# Designing a minibinder against a MerR family regulator

The target is a MerR family transcriptional regulator from Stappiaceae.

Target sequence: MKLLDIAEVSRQTGVAASTLRYYEEQGLIESMGRRGLKRLFEPNIALKLSFISLGKAAGFSLEDIKGMIGANGQPKISRDKLFERVAELDDQIKRLQKLREAVKHVAECPHPSHMDCGKFRRLLQIGTRRRPAKAGKPSTPRRSNAKP

Starting binder: LSEELLEEYRRIADELAEEYADAFGVSEEFIREVARESVRELAENPDFLASEEGKRFVRRNVVEEVQVRLMQ

Backbone model:
């Protein structure tokens, strides 16, 4: 059996060593043993880490993801919870599409000053009405969620 | 991460460096650097880093990482 130490897992997957230890501390992954001081993992760890990454990208908490991994063959994910998340993502996509179009129209606007452009002023109003994103929401992927 | 939390982790890094540098045969700055790396790698988890559980975890994580690097 080819077991991998943390450095090898980190090289293969790009997941930092501290993150790997944190995932084990939280019960998301398990080591198979140790070689001296080094933790050892089975080769399928890369698949588990990919699943964790996907769940985080989809906006699930680590606690949710832990429940989804589950023991052999046990269903862990509510279909209703998944559909709720799909709907939330659909809403985000629609908002981003509208924002993209507004920004595009401002960029194409021939006005000498952007303050003379109705689309630019509308964009400023959208930013004012949106939930203030000071420090951003911790659960939201780190993207520029505020326009300078 | 809040400025206050970063200062707490700087103190933890100093404590670990003073406690372990001679034992491991490394400089204090080496241990401080490993500690800074650990905090950066866990920055997505600010509530965990703020907790007492998180602070205990980071101490263990830094010591283990130093030990692993010495075996390479």
């Amino acid at each position: 059996m080819k077991l991998l130490d943390i450095a090898e897992v980190s090289r293969q997957t790009g997941v930092a060593a501290s993150t790997l230890r944190y995932y084990e501390e939280q019960g998301l992954i398990e080591s198979m043993g140790r070689r001296g001081l080094k933790r050892l993992f089975e080769p399928n760890i890369a698949l588990k880490l990919s699943f964790i990454s996907l769940g985080k990208a989809a906006g699930f908490s680590l606690e949710d993801i832990k429940g989804m991994i589950g023991a052999n063959g046990q269903p862990k994910i509510s279909r209703d919870k998944l559909f709720e998340r799909v709907a939330e993502l659909d809403d985000q996509i629609k908002r981003l599409q509208k924002l993209r179009e507004a920004v595009k129209h401002v960029a194409e606007c021939p006005h000498p000053s952007h303050m003379d452009c109705g689309k630019f002023r509308r964009l400023l109003q959208i930013g004012t009405r949106r939930r203030p994103a000071k420090a951003g929401k911790p659960s939201t992927p780190r993207r520029s969620n505020a326009k300078p | 991460l809040s400025e206050e939390l970063l200062e707490e982790y700087r103190r933890i890094a100093d404590e670990l460096a003073e406690e372990y540098a001679d034992a491991f045969g490394v400089s204090e700055e080496f241990i401080r650097e490993v500690a800074r790396e650990s905090v950066r790698e866990l920055a997505e988890n600010p509530d965990f880093l703020a907790s007492e559980e998180g602070k205990r975890f980071v101490r263990r994580n830094v010591v283990e990482e130093v030990q692993v690097r010495l075996m390479q």

All structures and binding effects described here are computed predictions, and none has been measured in an experiment.

Step 1. Together, the binder substitutions E41->V and Q67->L are predicted to reduce affinity sharply. In the starting design, E41 on helix 2 rests against target A16 and hydrogen bonds to S18, while Q67 on helix 4 touches target L37. Both swaps replace polar groups with hydrocarbon, and the variant has no reliable placement on the target. Neither can be blamed separately, and the starting design remains the current lead.

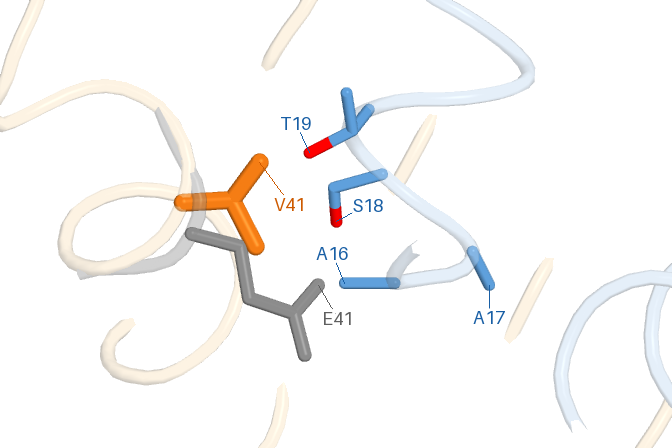
E41->V is laid onto the earlier design's pose near target A16, S18 and T19, with the old side chain gray, the new one orange and target residues blue. Dashes in these pictures mark polar contacts in a single prediction; a bond that most other predictions lack is treated as absent in the text.

Step 2. Introducing V68->N leaves predicted affinity about the same. This helix 4 residue only grazes target R21 and K38, whether it is valine or asparagine, which may be why its polarity matters little here. The swap is not kept.

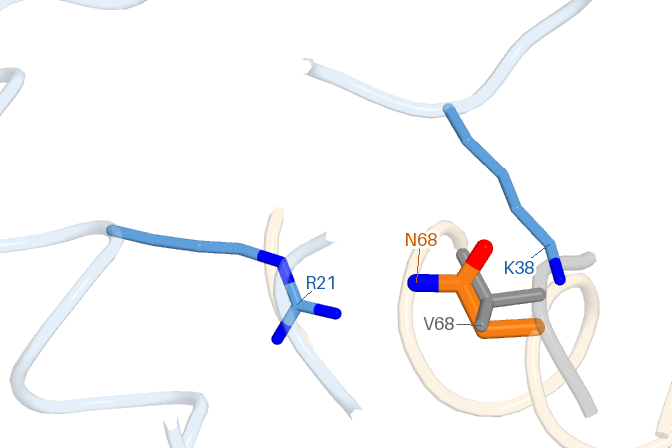
V68->N is shown beside target R21 and K38.

Step 3. When you put E64->Q and V68->T into the binder, modelled affinity falls steeply. Binder E64, on helix 4, forms salt bridges with target R21 and R39, and glutamine keeps its shape but removes its charge. That is a plausible reason why no convincing complex forms, although the threonine at 68 could contribute.

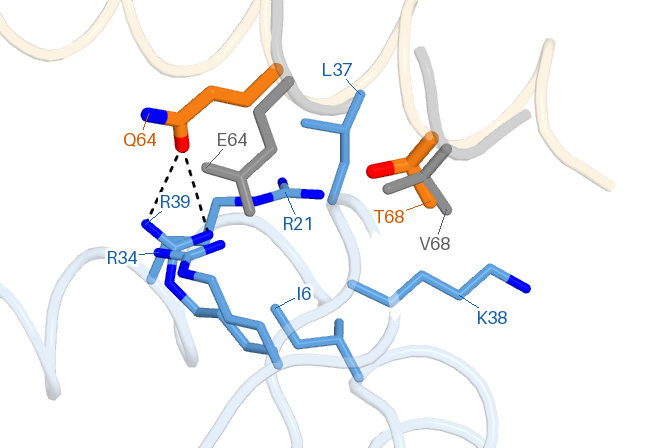
E64->Q and V68->T appear among target R21, R34, L37, K38 and R39.

Step 4. I'd call E41->M a heavy loser for predicted binding. Methionine has roughly the reach of glutamate, but it is a poor substitute in hydrogen bonds to the side chain and backbone of target S18. The binder no longer settles into a dependable pose, suggesting that filling this space is not enough.

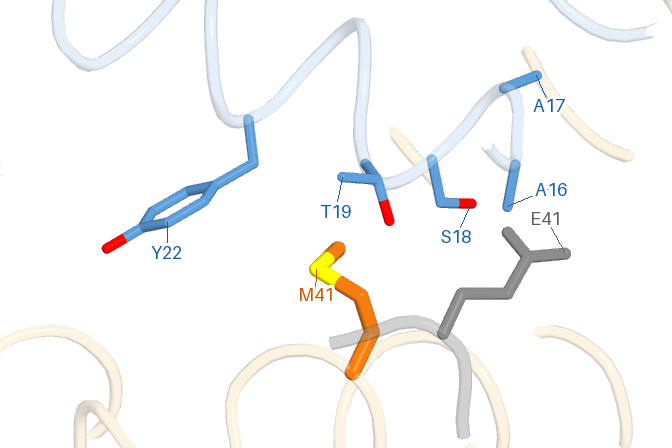
E41->M is drawn with target A16, S18, T19 and Y22.

Step 5. With E41->S, the binder is predicted to rank far below the current lead, again without a trustworthy pose. Serine can hydrogen bond, but it is short and uncharged. Binder E41 sits by target S18 and T19 at the start of a helix, where exposed backbone NH groups often welcome a negative charge, so the site may need a carboxylate.

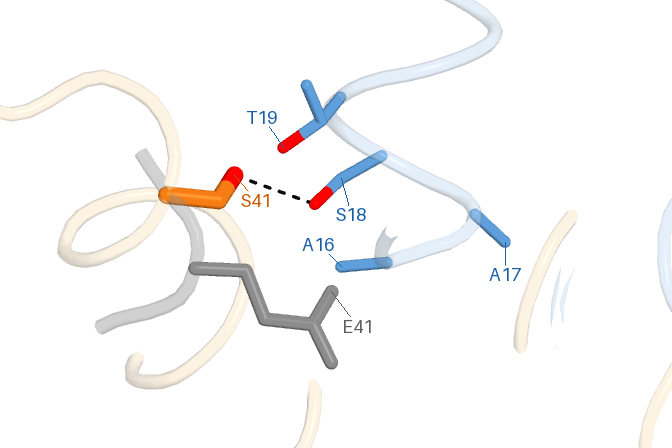
E41->S is shown next to target A16, A17, S18 and T19.

Step 6. Under the F48->Y variant, interaction with the target is expected to be essentially unaffected. Either ring on binder helix 3 lies against target Y22, and the added hydroxyl gains no new contact. Phenylalanine stays.

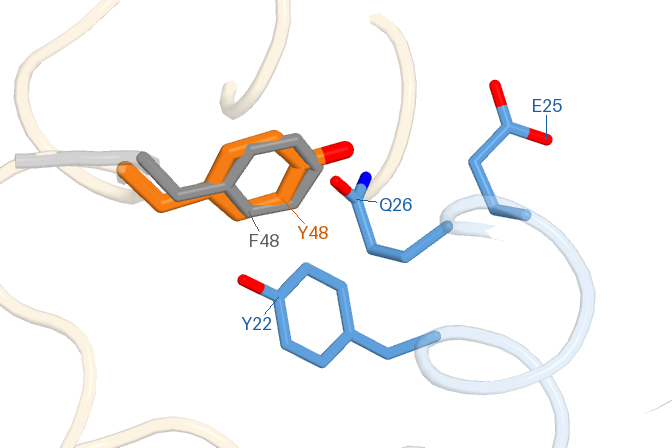
F48->Y appears with target Y22, E25 and Q26.

Step 7. The M71->E substitution enhances predicted affinity. Near the end of binder helix 4, methionine leans on target L37 and K38. Glutamate still touches L37 and adds a hydrogen bond to its backbone. Elsewhere, binder E64 gains a salt bridge with target R34, and binder V68 settles against target L37 and K38, so the helix seems better seated along this basic stretch. This variant becomes the current lead.

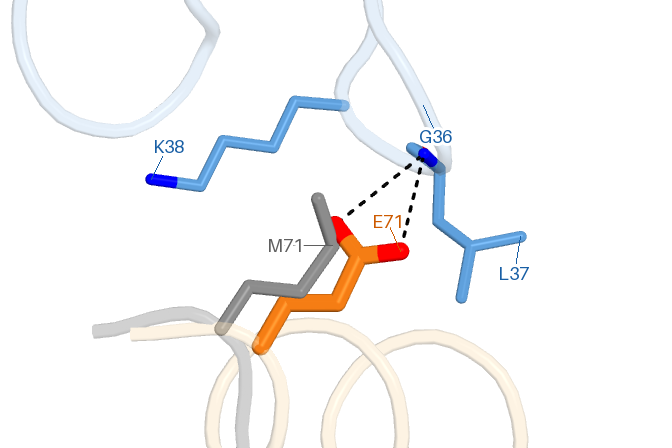
M71->E is shown beside target G36, L37 and K38.

Step 8. Introducing E71->Y decreases computed affinity. Tyrosine keeps contact with target L37 but gives up the backbone hydrogen bond, and binder V68 loses its packing against target L37 and K38. The polar link appears to be worth more than a large ring, and E71 stays.

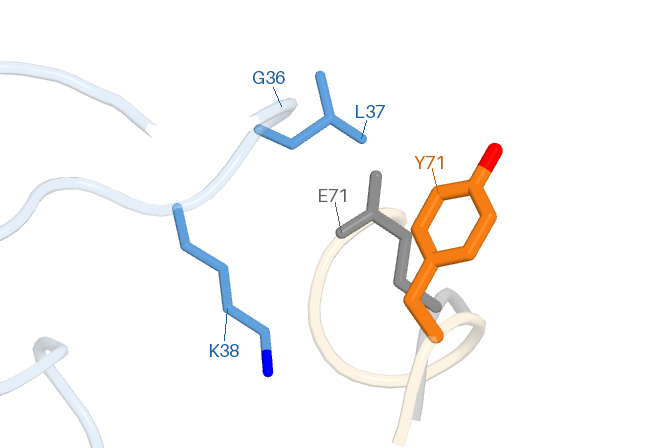
E71->Y is drawn with target G36, L37 and K38.

Step 9. When you put F48->Y and E64->Y into the binder, predicted affinity plunges and the bound arrangement becomes uncertain. The tyrosine at 48, facing target Y22, is tolerated in the starting design in step 6, so suspicion falls on position 64. A bulky, neutral ring there cannot replace the salt bridges to target R21, R34 and R39.

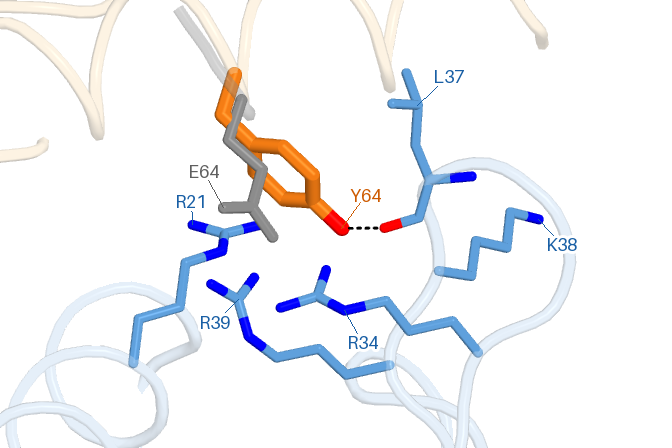
E64->Y appears among target R21, R34, L37, K38 and R39.

Step 10. I'd call the pair V68->N and Q72->E a winner for predicted binding. Where valine offers only packing, binder N68 hydrogen bonds to target R21 and the L37 backbone while still touching K38. At the binder's C-terminus, E72 turns a simple contact with target K38 into a salt bridge. Binder E71 also picks up target G36, though binder E41 loses its bond to the target S18 backbone. V68->N is neutral in step 2, so the gain may come from E72, from asparagine's new surroundings, or from both. Both swaps join E71 in the current lead.

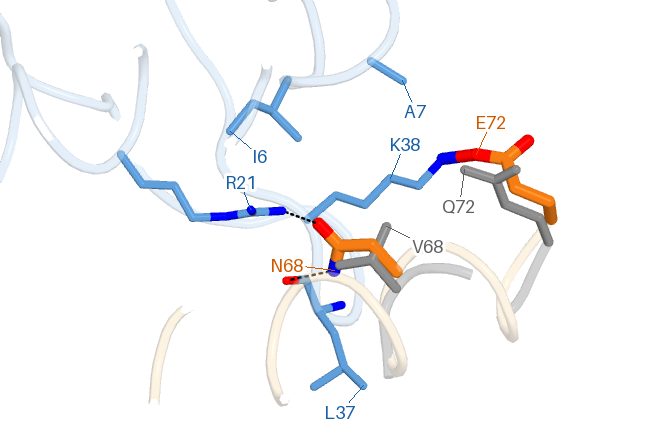
V68->N and Q72->E are shown with target I6, A7, R21, L37 and K38.

Step 11. With F57->Y and E71->K, the binder is expected to rank far below the current lead. Binder F57, on helix 4, nestles among target R21, Y22 and E25, where an extra hydroxyl might not fit. Lysine at 71 reverses the charge near target K38 and probably forfeits the bond to the L37 backbone. The variant has no reliable pose, and the two effects cannot be separated.

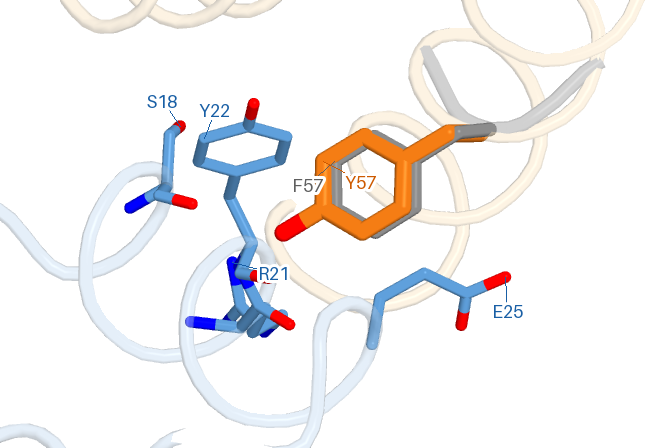
F57->Y is laid onto the earlier design's pose beside target S18, R21, Y22 and E25.

Step 12. Under the variant carrying N61->T and N68->E, modelled binding is strongly disfavoured. Binder N61, on helix 4, hydrogen bonds to target S18 and R21, whereas threonine merely touches R21. Binder E68 gains a salt bridge to target R21 but drops asparagine's bond to the L37 backbone. Links from binder N45 to target Y22 and from binder E64 to target R34 also disappear. The new charge pair apparently cannot repay these losses, whichever swap causes them.

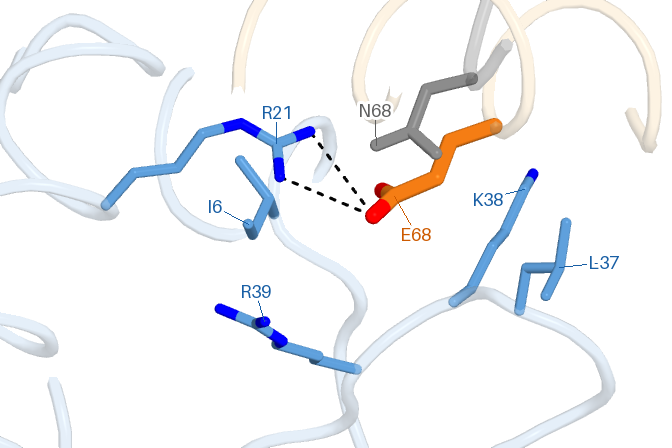
N68->E is drawn among target I6, R21, L37, K38 and R39.

Step 13. The E28->R substitution is predicted to be about neutral for affinity. Neither side chain at this helix 2 position makes lasting contact with the target, which probably explains why even a charge reversal passes unnoticed. The current lead keeps E28.

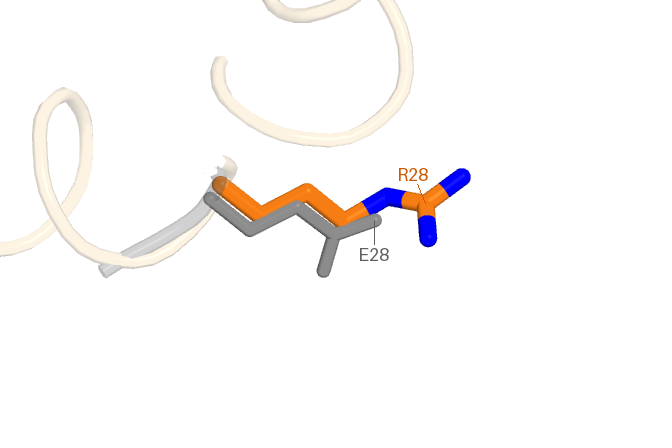
E28->R is shown with no target residue close enough to draw.

Step 14. Introducing E53->Y lowers predicted affinity. Binder E53, on helix 4, sits near the like charge of target E25, and tyrosine replaces that pairing with a hydrogen bond and packing. This looks like an improvement, and although binder E71 loses touch with target G36, the contacts do not really explain the result.

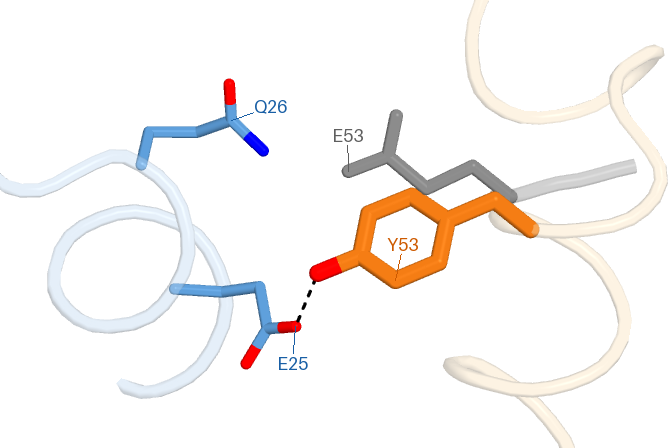
E53->Y appears beside target E25 and Q26.

Step 15. When you put E65->W and E71->N into the binder, computed affinity drops sharply and no credible pose remains. Binder E65, on helix 4, forms a salt bridge with target R21, and binder E71 holds the target loop at G36 and L37. The swaps remove negative charge facing a basic surface, and tryptophan adds bulk. Either could be responsible.

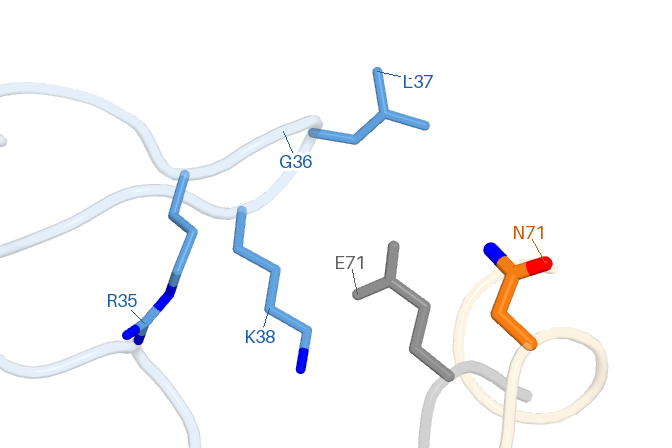
E71->N is shown with target R35, G36, L37 and K38.

Step 16. I'd call E41->D neutral for predicted binding. Aspartate preserves the packing against target A16 and S18, the hydrogen bond to S18 and the backbone bond with T19, although binder L42 loses contact with S18. Set beside methionine and serine, this suggests that the carboxylate matters more than side chain length. The current lead retains E41.

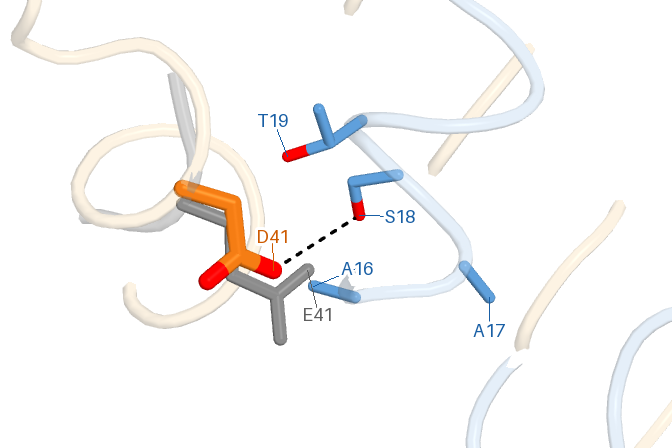
E41->D is drawn next to target A16, A17, S18 and T19.

Step 17. With F48->L, the binder is predicted to rank below the current lead. Leucine still reaches target Y22, but binder L42 and N45 both lose their hold on that residue. Since tyrosine is tolerated at 48, an aromatic ring may be what organises this cluster.

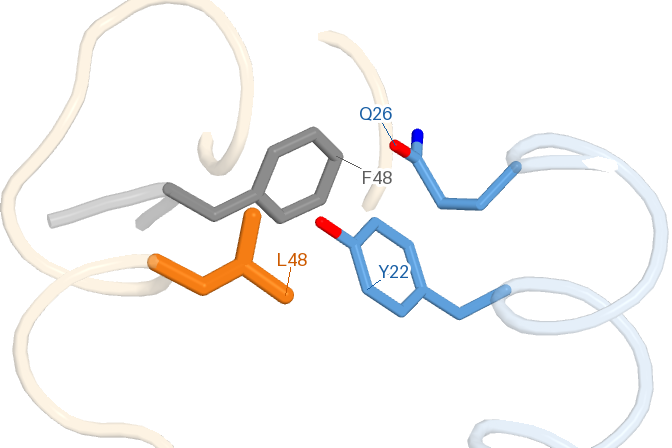
F48->L appears beside target Y22 and Q26.

Step 18. Under the Q67->F variant, interaction with the target is expected to be disfavoured. Phenylalanine touches target L37 as glutamine does, but binder E71, a helical turn away, trades its G36 and L37 contacts, including the backbone hydrogen bond, for packing against target K38. The ring seems to unsettle a useful neighbour, and Q67 stays.

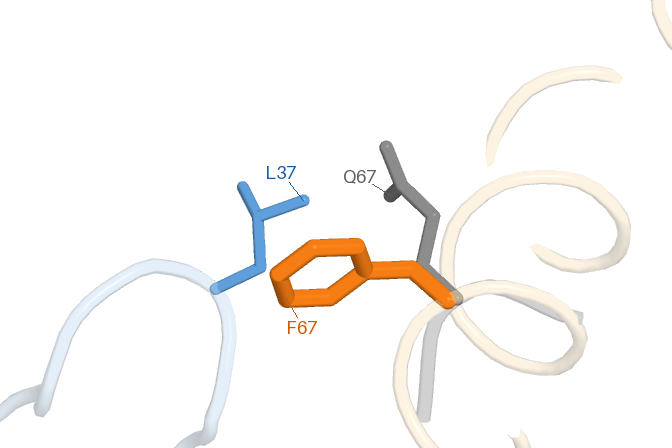
Q67->F is shown with target L37.

The best design overall is the one from step 10. It carries M71->E, V68->N and Q72->E, has a confidently modelled interface, and is predicted to bind far better than the starting design.

Final binder: LSEELLEEYRRIADELAEEYADAFGVSEEFIREVARESVRELAENPDFLASEEGKRFVRRNVVEEVQNRLEE

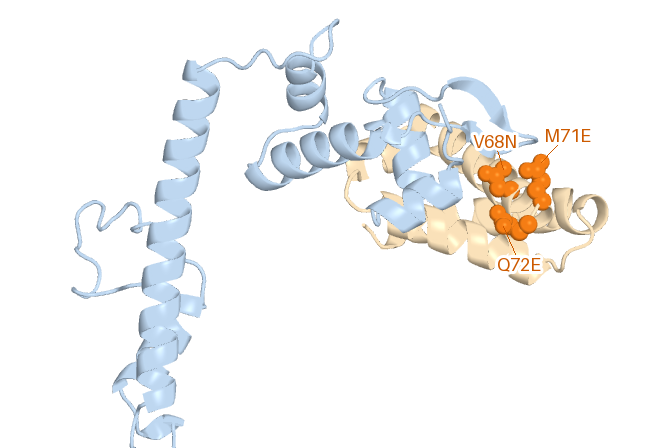
The whole final complex is shown with the target pale blue, the binder pale orange and the side chains that differ from the start as orange spheres.

The predictions favour a binder whose helix 4 and C-terminus meet the target's basic patch with acids and well-placed hydrogen bonds. Binder E64 pairs with target R21, R34 and R39, binder E65 with R21, and binder E72 with K38. Asparagine at binder position 61 links target S18 and R21, while binder N68 and E71 bond to the backbone of target L37. Among these, the benefit of E71 is shown by single swaps, whereas the case for the others rests on contacts and paired swaps.

Along the target helix bearing S18 and Y22, the predictions favour glutamate or aspartate at binder position 41, and phenylalanine or tyrosine at 48. Binder L42, N45 and F57 complete the packing around target Y22.

They argue most strongly against removing the carboxylate at binder position 41 and, on the evidence of paired swaps, at 64. They also disfavour leucine at 48, tyrosine at 53 or 71, and phenylalanine at 67. Each of those side chains still touches the target while contacts elsewhere are lost, so judge a swap by what happens across the whole interface.